# Mutations in a minibinder against human Contactin-1

Target, a fibronectin type-III domain of Contactin-1: APSDVGGGGGRNRELTITWAPLSREYHYGNNFGYIVAFKPFDGEEWKKVTVTNPDTGRYVHKDETMSPSTAFQVKVKAFNNKGDGPYSLVAVINSAQD

Starting minibinder, 90 residues: SLLVRRTKREVIRIIKRGIREVRAEHKKARAKGDKKEFERAANRIIDDVLEALRKELKKVKKPKERAEVMRFITRLAQGMIRIANILAAQ

Backbone model:
């Protein structure tokens, strides 16, 4: 599982999610990436996005309807040709301030 | 308001119990030398705590009160998760 999952800050109406990328030894094959899951703290359904750049360790979700300084639950897992790794510990982060 | 105070008190209780459970699981996993077991247990505990906190937040309907409670929940949850991450690194 990726470590140091966190985030916050950034531009208004953005949720910035960060993690420590896994080293190249975990990139086995040519189908490596991360699944980033997030939801508002009081939400029921996780949104998931796939990040295929193995070196980035960052995803910015932009949503014009997003409230500033709103708490989100986030978690990240890696995948490769052998399958999915486990999700990280859940982190609680805030969307950007005004 | 009385509802906000009661809710904050319950949030504290939930968080304190979660921290105790995480520390107890760390002690058990350390005795076995099994970091993956701790990570699985901590994840389960954190998920349960966050769900309980979400249910408490639902009891607060007024927007300003709900925002106040949400900020309180966020600070305490971040503290618990920080503790879990520190323990996981050991």
């Amino acid at each position: 599982a990726p470590s140091d999952v966190g985030g916050g800050g950034g531009r208004n109406r953005e949720l910035t999610i960060t993690w420590a990328p896994l080293s190249r030894e975990y990139h086995y094959g040519n189908n490596f990436g991360y699944i980033v899951a997030f939801k508002p703290f009081d939400g029921e359904e996780w949104k998931k996005v796939t990040v295929t750049n193995p070196d980035t360790g960052r995803y910015v979700h932009k949503d014009e309807t997003m409230s500033p300084s709103t708490a989100f639950q986030v978690k990240v897992k890696a995948f490769n040709n052998k399958g999915d790794g486990p999700y990280s510990l859940v982190a609680v982060i805030n969307s950007a301030q005004d | 308001s009385l509802l906000v105070r009661r809710t904050k008190r319950e949030v504290i209780r939930i968080i304190k119990r979660g921290i105790r459970e995480v520390r107890a699981e760390h002690k058990k996993a350390r005795a076995k030398g099994d970091k993956k077991e701790f990570e699985r247990a901590a994840n389960r505990i954190i998920d349960d705590v966050l769900e309980a906190l979400r249910k408490e937040l639902k009891k607060v309907k007024k927007p300003k009160e709900r925002a106040e409670v949400m900020r309180f929940i966020t600070r305490l949850a971040q503290g618990m998760i920080r503790i879990a991450n520190i323990l996981a690194a050991q």

The site combines the target's strand residues A71, Q73, A91 and V92 with its loop residues F41, D42, G43, E44, L89 and V90. This largely nonpolar patch, acidic along one edge, faces helices 2 and 3 of the binder. All structures and binding outcomes here come from computation, and none is measured. Each trial mutates the best design so far, called the parent, and is compared with it.

1. What does L50F do in helix 2? Predicted affinity stays about the same, so the parent is kept. Leucine and phenylalanine both lie against the target's F41, Q73, V90 and V92, so the larger ring finds no new partner. Elsewhere, binder T74 gains contact with target V92, while binder I46 loses target L89.

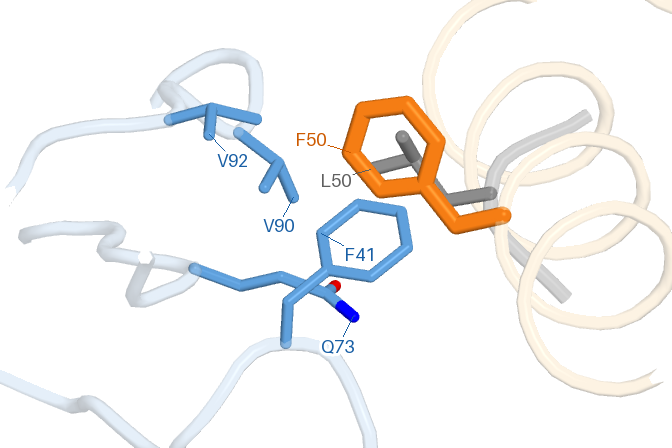
L50F beside target F41, Q73, V90 and V92, with the old side chain gray, the new one orange and target residues blue. Throughout, dashed lines are the polar contacts of just the one model drawn; the discussion ignores those that don't recur across predictions.

2. How do L53K in helix 2 and I81T in helix 3 fare? The pair is disfavored by the calculation. L53 rests on target F41 and I81 on target A91, whereas lysine only grazes F41 and threonine only grazes V90 and A91. Lost nonpolar contact is the likely cost, though either mutation could be responsible.

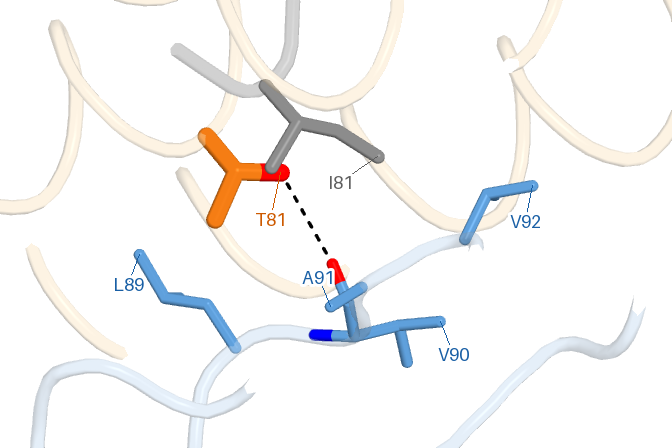
I81T with target L89, V90, A91 and V92.

3. What follows from N43V in helix 2 with M70W in helix 3? Predicted binding is far weaker. In the parent, N43 hydrogen-bonds to the target backbone at Y87 and S88 and touches L89, while M70 meets target F41 and A71. The variant cannot be placed reliably, so its contacts are unknown. Tryptophan may be too bulky here, but the trial does not isolate it.

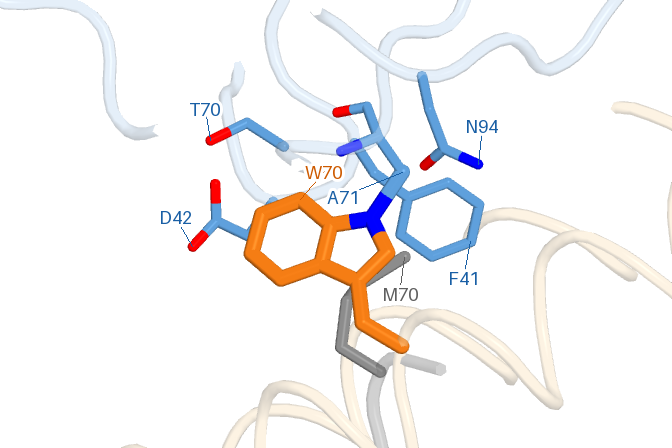
M70W with target F41, D42, T70, A71 and N94.

4. What about M70Q alone? Predicted affinity rises, and this variant becomes the parent. Glutamine keeps methionine's contacts with target F41 and A71, and binder T74 now meets target V92. A side chain of similar length with a polar tip may suit the rim of the nonpolar patch.

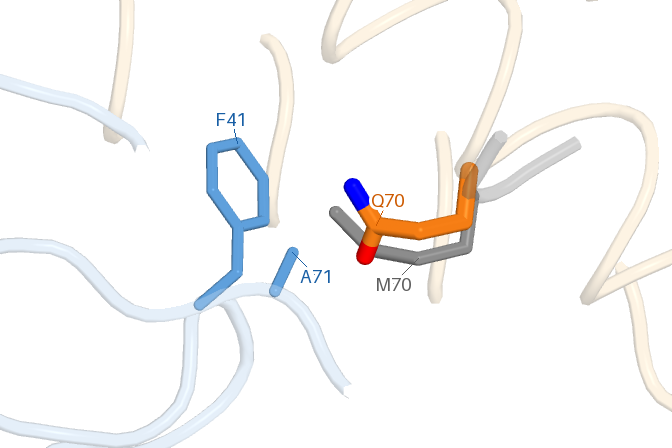
M70Q with target F41 and A71.

5. How does helix 3 respond to I73W and A77Q? The variant underperforms in silico. Tryptophan keeps isoleucine's contact with target F41, and glutamine also reaches F41, where alanine only skimmed target V92. The binder shifts: its L50 loses target Q73 and V90, and its R54 approaches the like-charged target K39. Extra bulk around F41 plausibly drives the move.

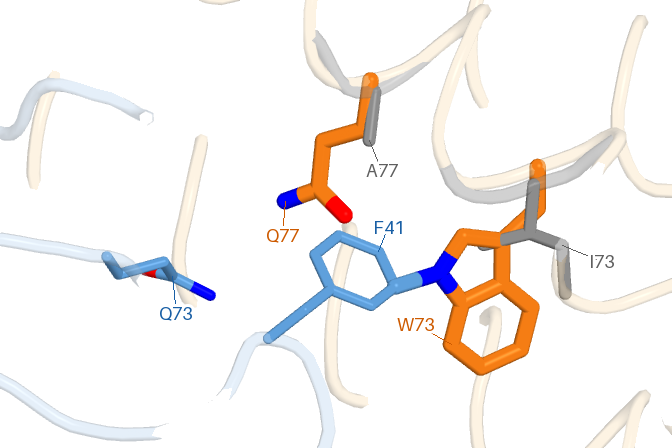
I73W and A77Q with target F41 and Q73, the old binder overlaid on the new pose.

6. What do I81L and N85M do further along helix 3? They come out behind in the prediction. Leucine sits more snugly than isoleucine on target V90, A91 and V92, while methionine, like asparagine, only brushes target L89, adding a light touch on D4. Binder K58 gains a salt bridge to target E44, and binder I46 loses L89. These contacts, mostly gains, do not explain the result.

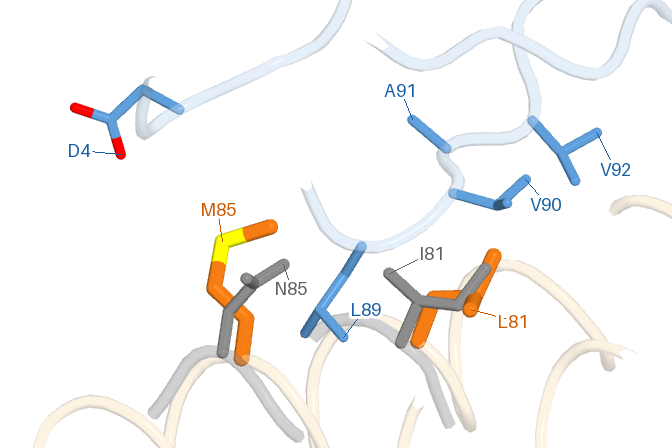
I81L and N85M with target D4, L89, V90, A91 and V92.

7. What happens with T74I and A77K in helix 3? Predicted affinity falls sharply. The parent's T74 lies against target V92, and its A77 just reaches that residue. The variant has no dependable modelled position. A larger side chain at 74 or a charge at 77 may fit poorly beside V92.

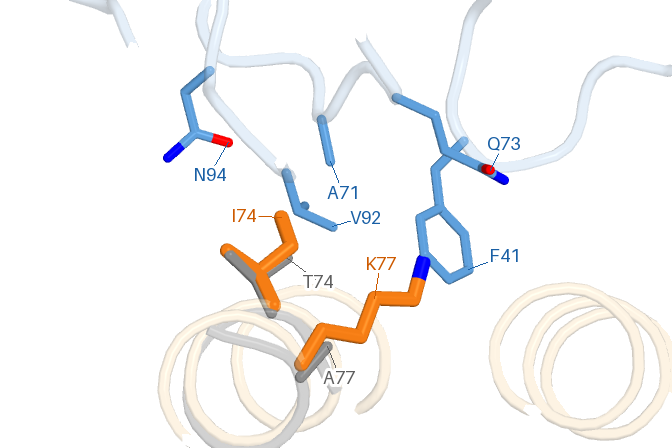
T74I and A77K overlaid on the parent's pose, with target F41, A71, Q73, V92 and N94.

8. How do L53W and R54H fare in helix 2? The calculation strongly disfavors them. Position 53 still contacts target F41 and position 54 target D42, but histidine lacks arginine's salt bridge to target E44. Binder L50 also loses target V90. The missing charge pair, the bulky tryptophan or both may account for the drop.

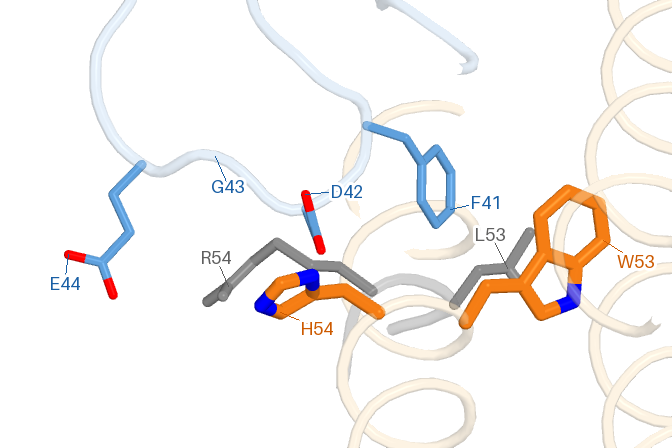
L53W and R54H with target F41, D42, G43 and E44.

9. What is the effect of N43S? It outperforms the parent in silico and is carried forward. The parent's asparagine hydrogen-bonds to the backbone of target S88 and leans on L89, while the smaller serine retains only a glancing contact with L89. That hydrogen bond appears dispensable, although the contacts do not explain the gain.

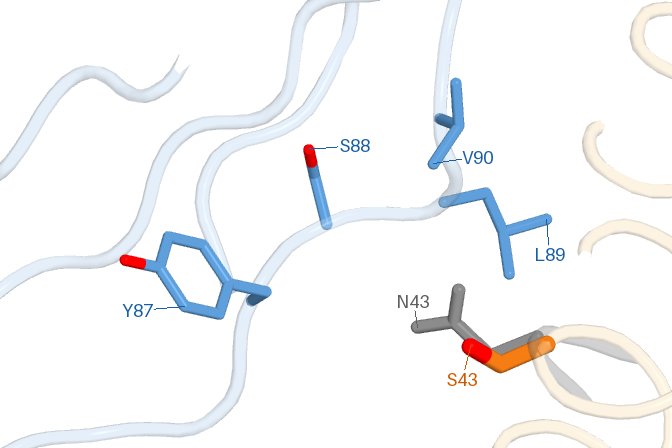
N43S with target Y87, S88, L89 and V90.

10. What comes of I46V in helix 2 with A88V in helix 3? Predicted binding is stronger, and both mutations join the parent. Shortening I46 trades its contact with target L89 for a light touch on V90. Binder V88 just reaches L89, where alanine had no steady contact. These modest changes offer no clear cause, and neither mutation can be credited alone.

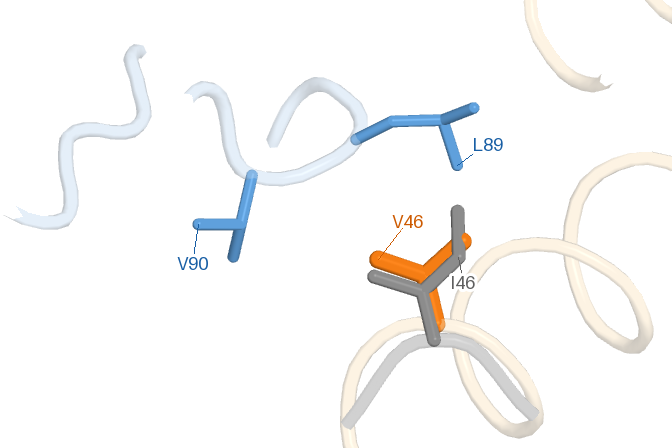
I46V with target L89 and V90.

11. How does A42E in helix 2 compare? Predicted affinity falls. Alanine scarcely reaches target L89, whereas glutamate lies against it, as binder V46 now does too. Setting a carboxylate against a nonpolar leucine may cost more than the added contact returns.

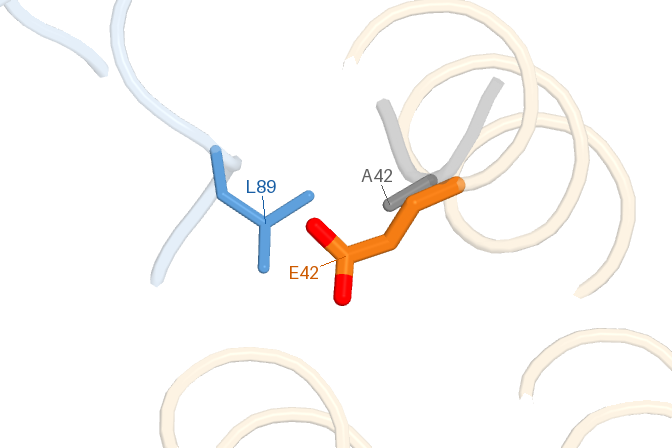
A42E with target L89.

12. What if S43L accompanies L50F? The pair comes out behind in the prediction. L43 makes fuller contact with target L89 than serine does, and binder V46 joins it there. F50 adds target V92 to leucine's partners F41, Q73 and V90. Because L50F was neutral in an earlier parent, suspicion falls on S43L, though it is not tested alone.

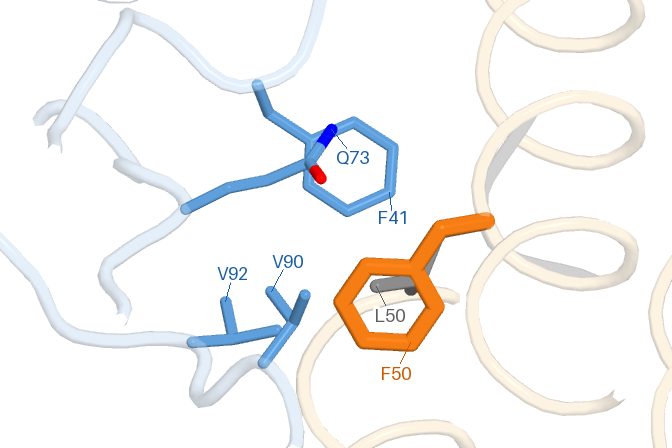
L50F with target F41, Q73, V90 and V92.

13. What do A42V and T74V do together? The variant underperforms by a wide margin in silico. Binder V42 and V46 close in on target L89. V74 keeps threonine's contact with target V92 and adds F41 and A71, both of which binder Q70 loses. Valine may be displacing its neighbor, but its effect cannot be separated from that of A42V.

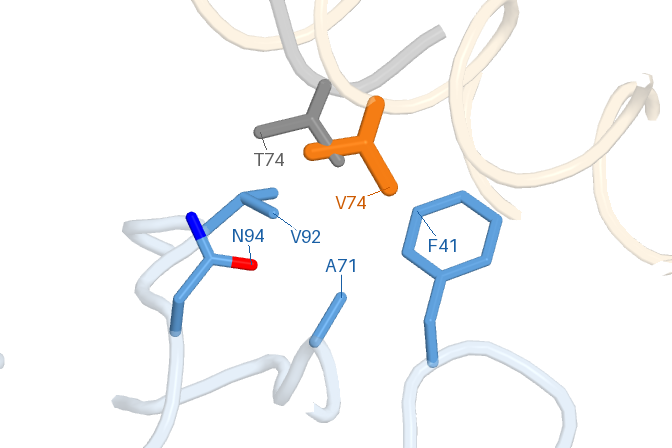
T74V with target F41, A71, V92 and N94.

14. How do Q78V and A84S fare in helix 3? Predicted binding is much weaker. Q78 hydrogen-bonds to the backbone of target V92, which a valine side chain cannot do, while position 84 only skims target L89 either way. The binder also loses the R54 salt bridge, Q70's contact with F41 and T74's with V92. The hydrogen bond may hold the binder in register, though A84S could contribute.

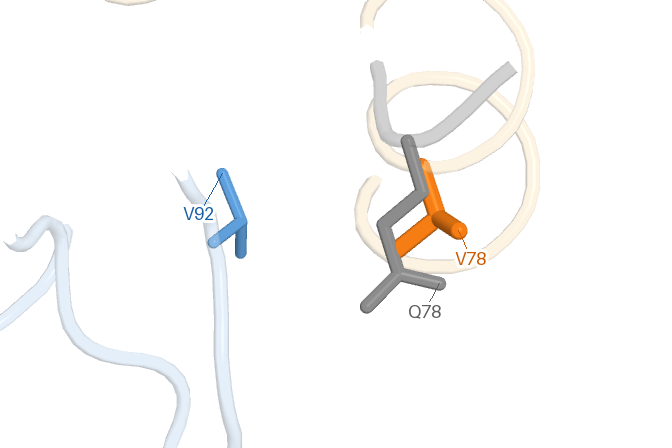
Q78V with target V92.

15. What results from R54Y with Q70V? Predicted affinity drops steeply. Tyrosine stays against target D42 but cannot replace arginine's salt bridge to E44. The shorter valine gives up glutamine's contact with target F41 and hardly reaches A71. Either loss could matter.

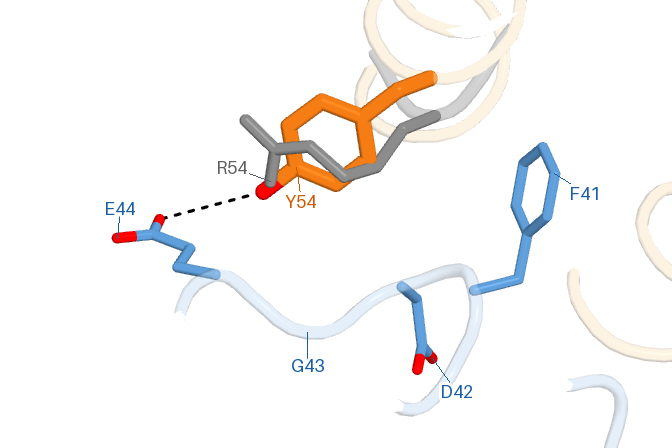
R54Y with target F41, D42, G43 and E44.

16. What does L53Y do alone? It is heavily disfavored by the calculation. Tyrosine contacts target F41 as leucine does, but binder Q70 loses its contact with that ring. The space around F41 seems to suit a compact aliphatic residue at 53, consistent with the variants carrying lysine and tryptophan.

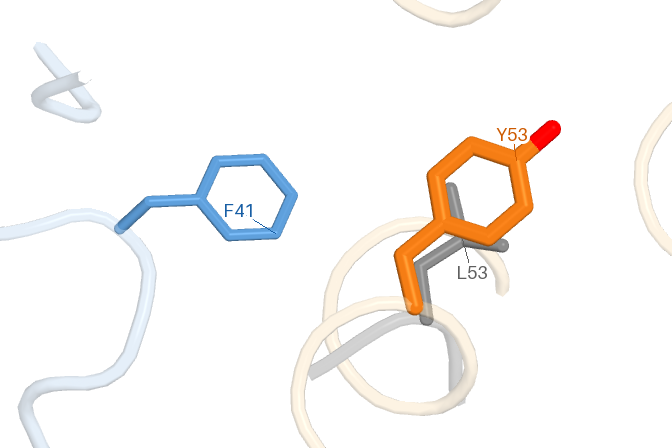
L53Y with target F41.

17. How does K36A in helix 2 compare? The prediction is essentially unchanged, and the parent stays. Neither lysine nor alanine makes lasting contact with the target, which probably explains the indifference.

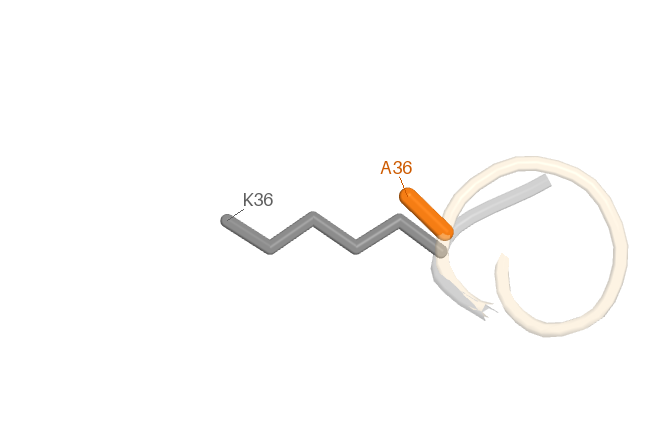
K36A, with no target residue near enough to draw.

18. What about T7V in helix 1 with Q70L? The variant is about level with the parent in silico and is not adopted. Position 7 has no steady target contact before or after. Leucine preserves glutamine's contacts with target F41 and A71, suggesting that a polar tip is not essential at 70.

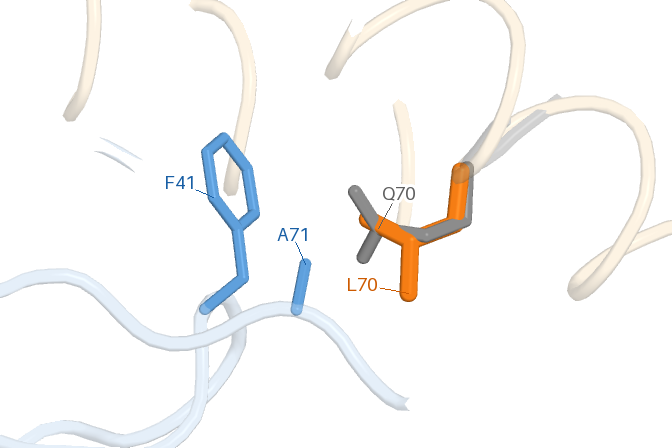
Q70L with target F41 and A71.

19. What is the effect of Q70F? It comes out far behind in the prediction. Phenylalanine still meets target F41 and A71, but binder T74 loses contact with target V92 while binder Q78 settles against it. A rigid ring may alter how helix 3 sits, in keeping with the earlier variant carrying tryptophan here.

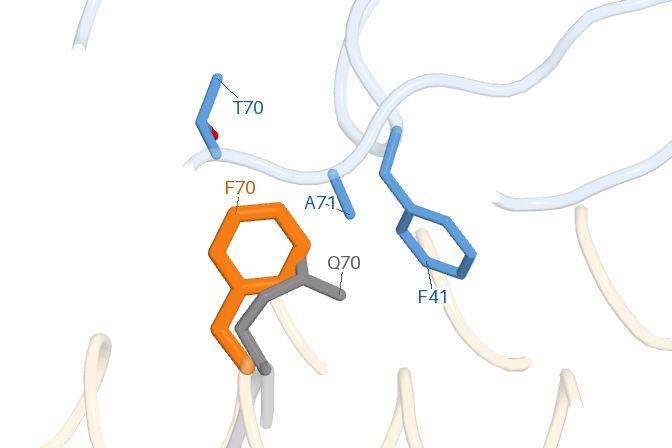
Q70F with target F41, T70 and A71.

The best design comes from trial 10 and carries N43S, I46V, M70Q and A88V. Its predicted binding is far stronger than that of the starting design, and its interface is modelled with confidence.

Its sequence: SLLVRRTKREVIRIIKRGIREVRAEHKKARAKGDKKEFERAASRIVDDVLEALRKELKKVKKPKERAEVQRFITRLAQGMIRIANILVAQ

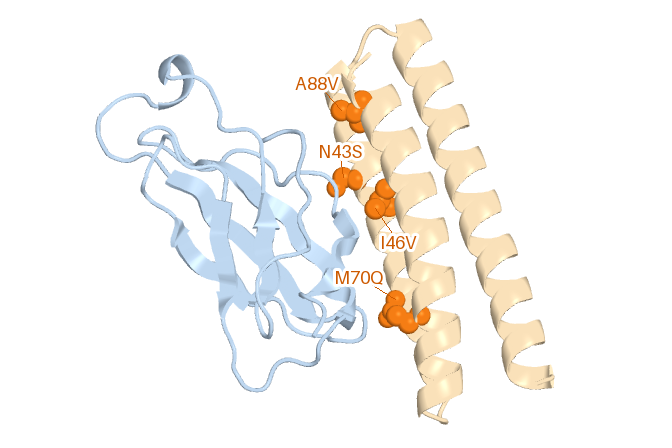
The final complex, with the target pale blue, the binder pale orange and side chains that differ from the start as orange spheres.

Against this target, the predictions favor medium-sized aliphatic side chains around target F41: binder L50, L53 and I73, with L50 also reaching target Q73 and V90. Position 50 tolerates phenylalanine. At binder position 70, which spans target F41 and A71, glutamine is favored over methionine, and leucine appears comparable to glutamine. Binder T74 rests on target V92, and Q78 supplies an amide to hydrogen-bond with that residue's backbone. On the acidic edge, the binder's positively charged R54 and K58 pair with target E44.

Near target L89, the predictions favor small residues: binder A42, S43 and, in combination with V88, V46. They disfavor aromatic rings at binder positions 53 and 70 and glutamate at 42. On the less direct evidence of paired mutations, they also argue against giving up R54 or Q78, replacing T74 with a nonpolar residue, or adding bulk at 73 and 77.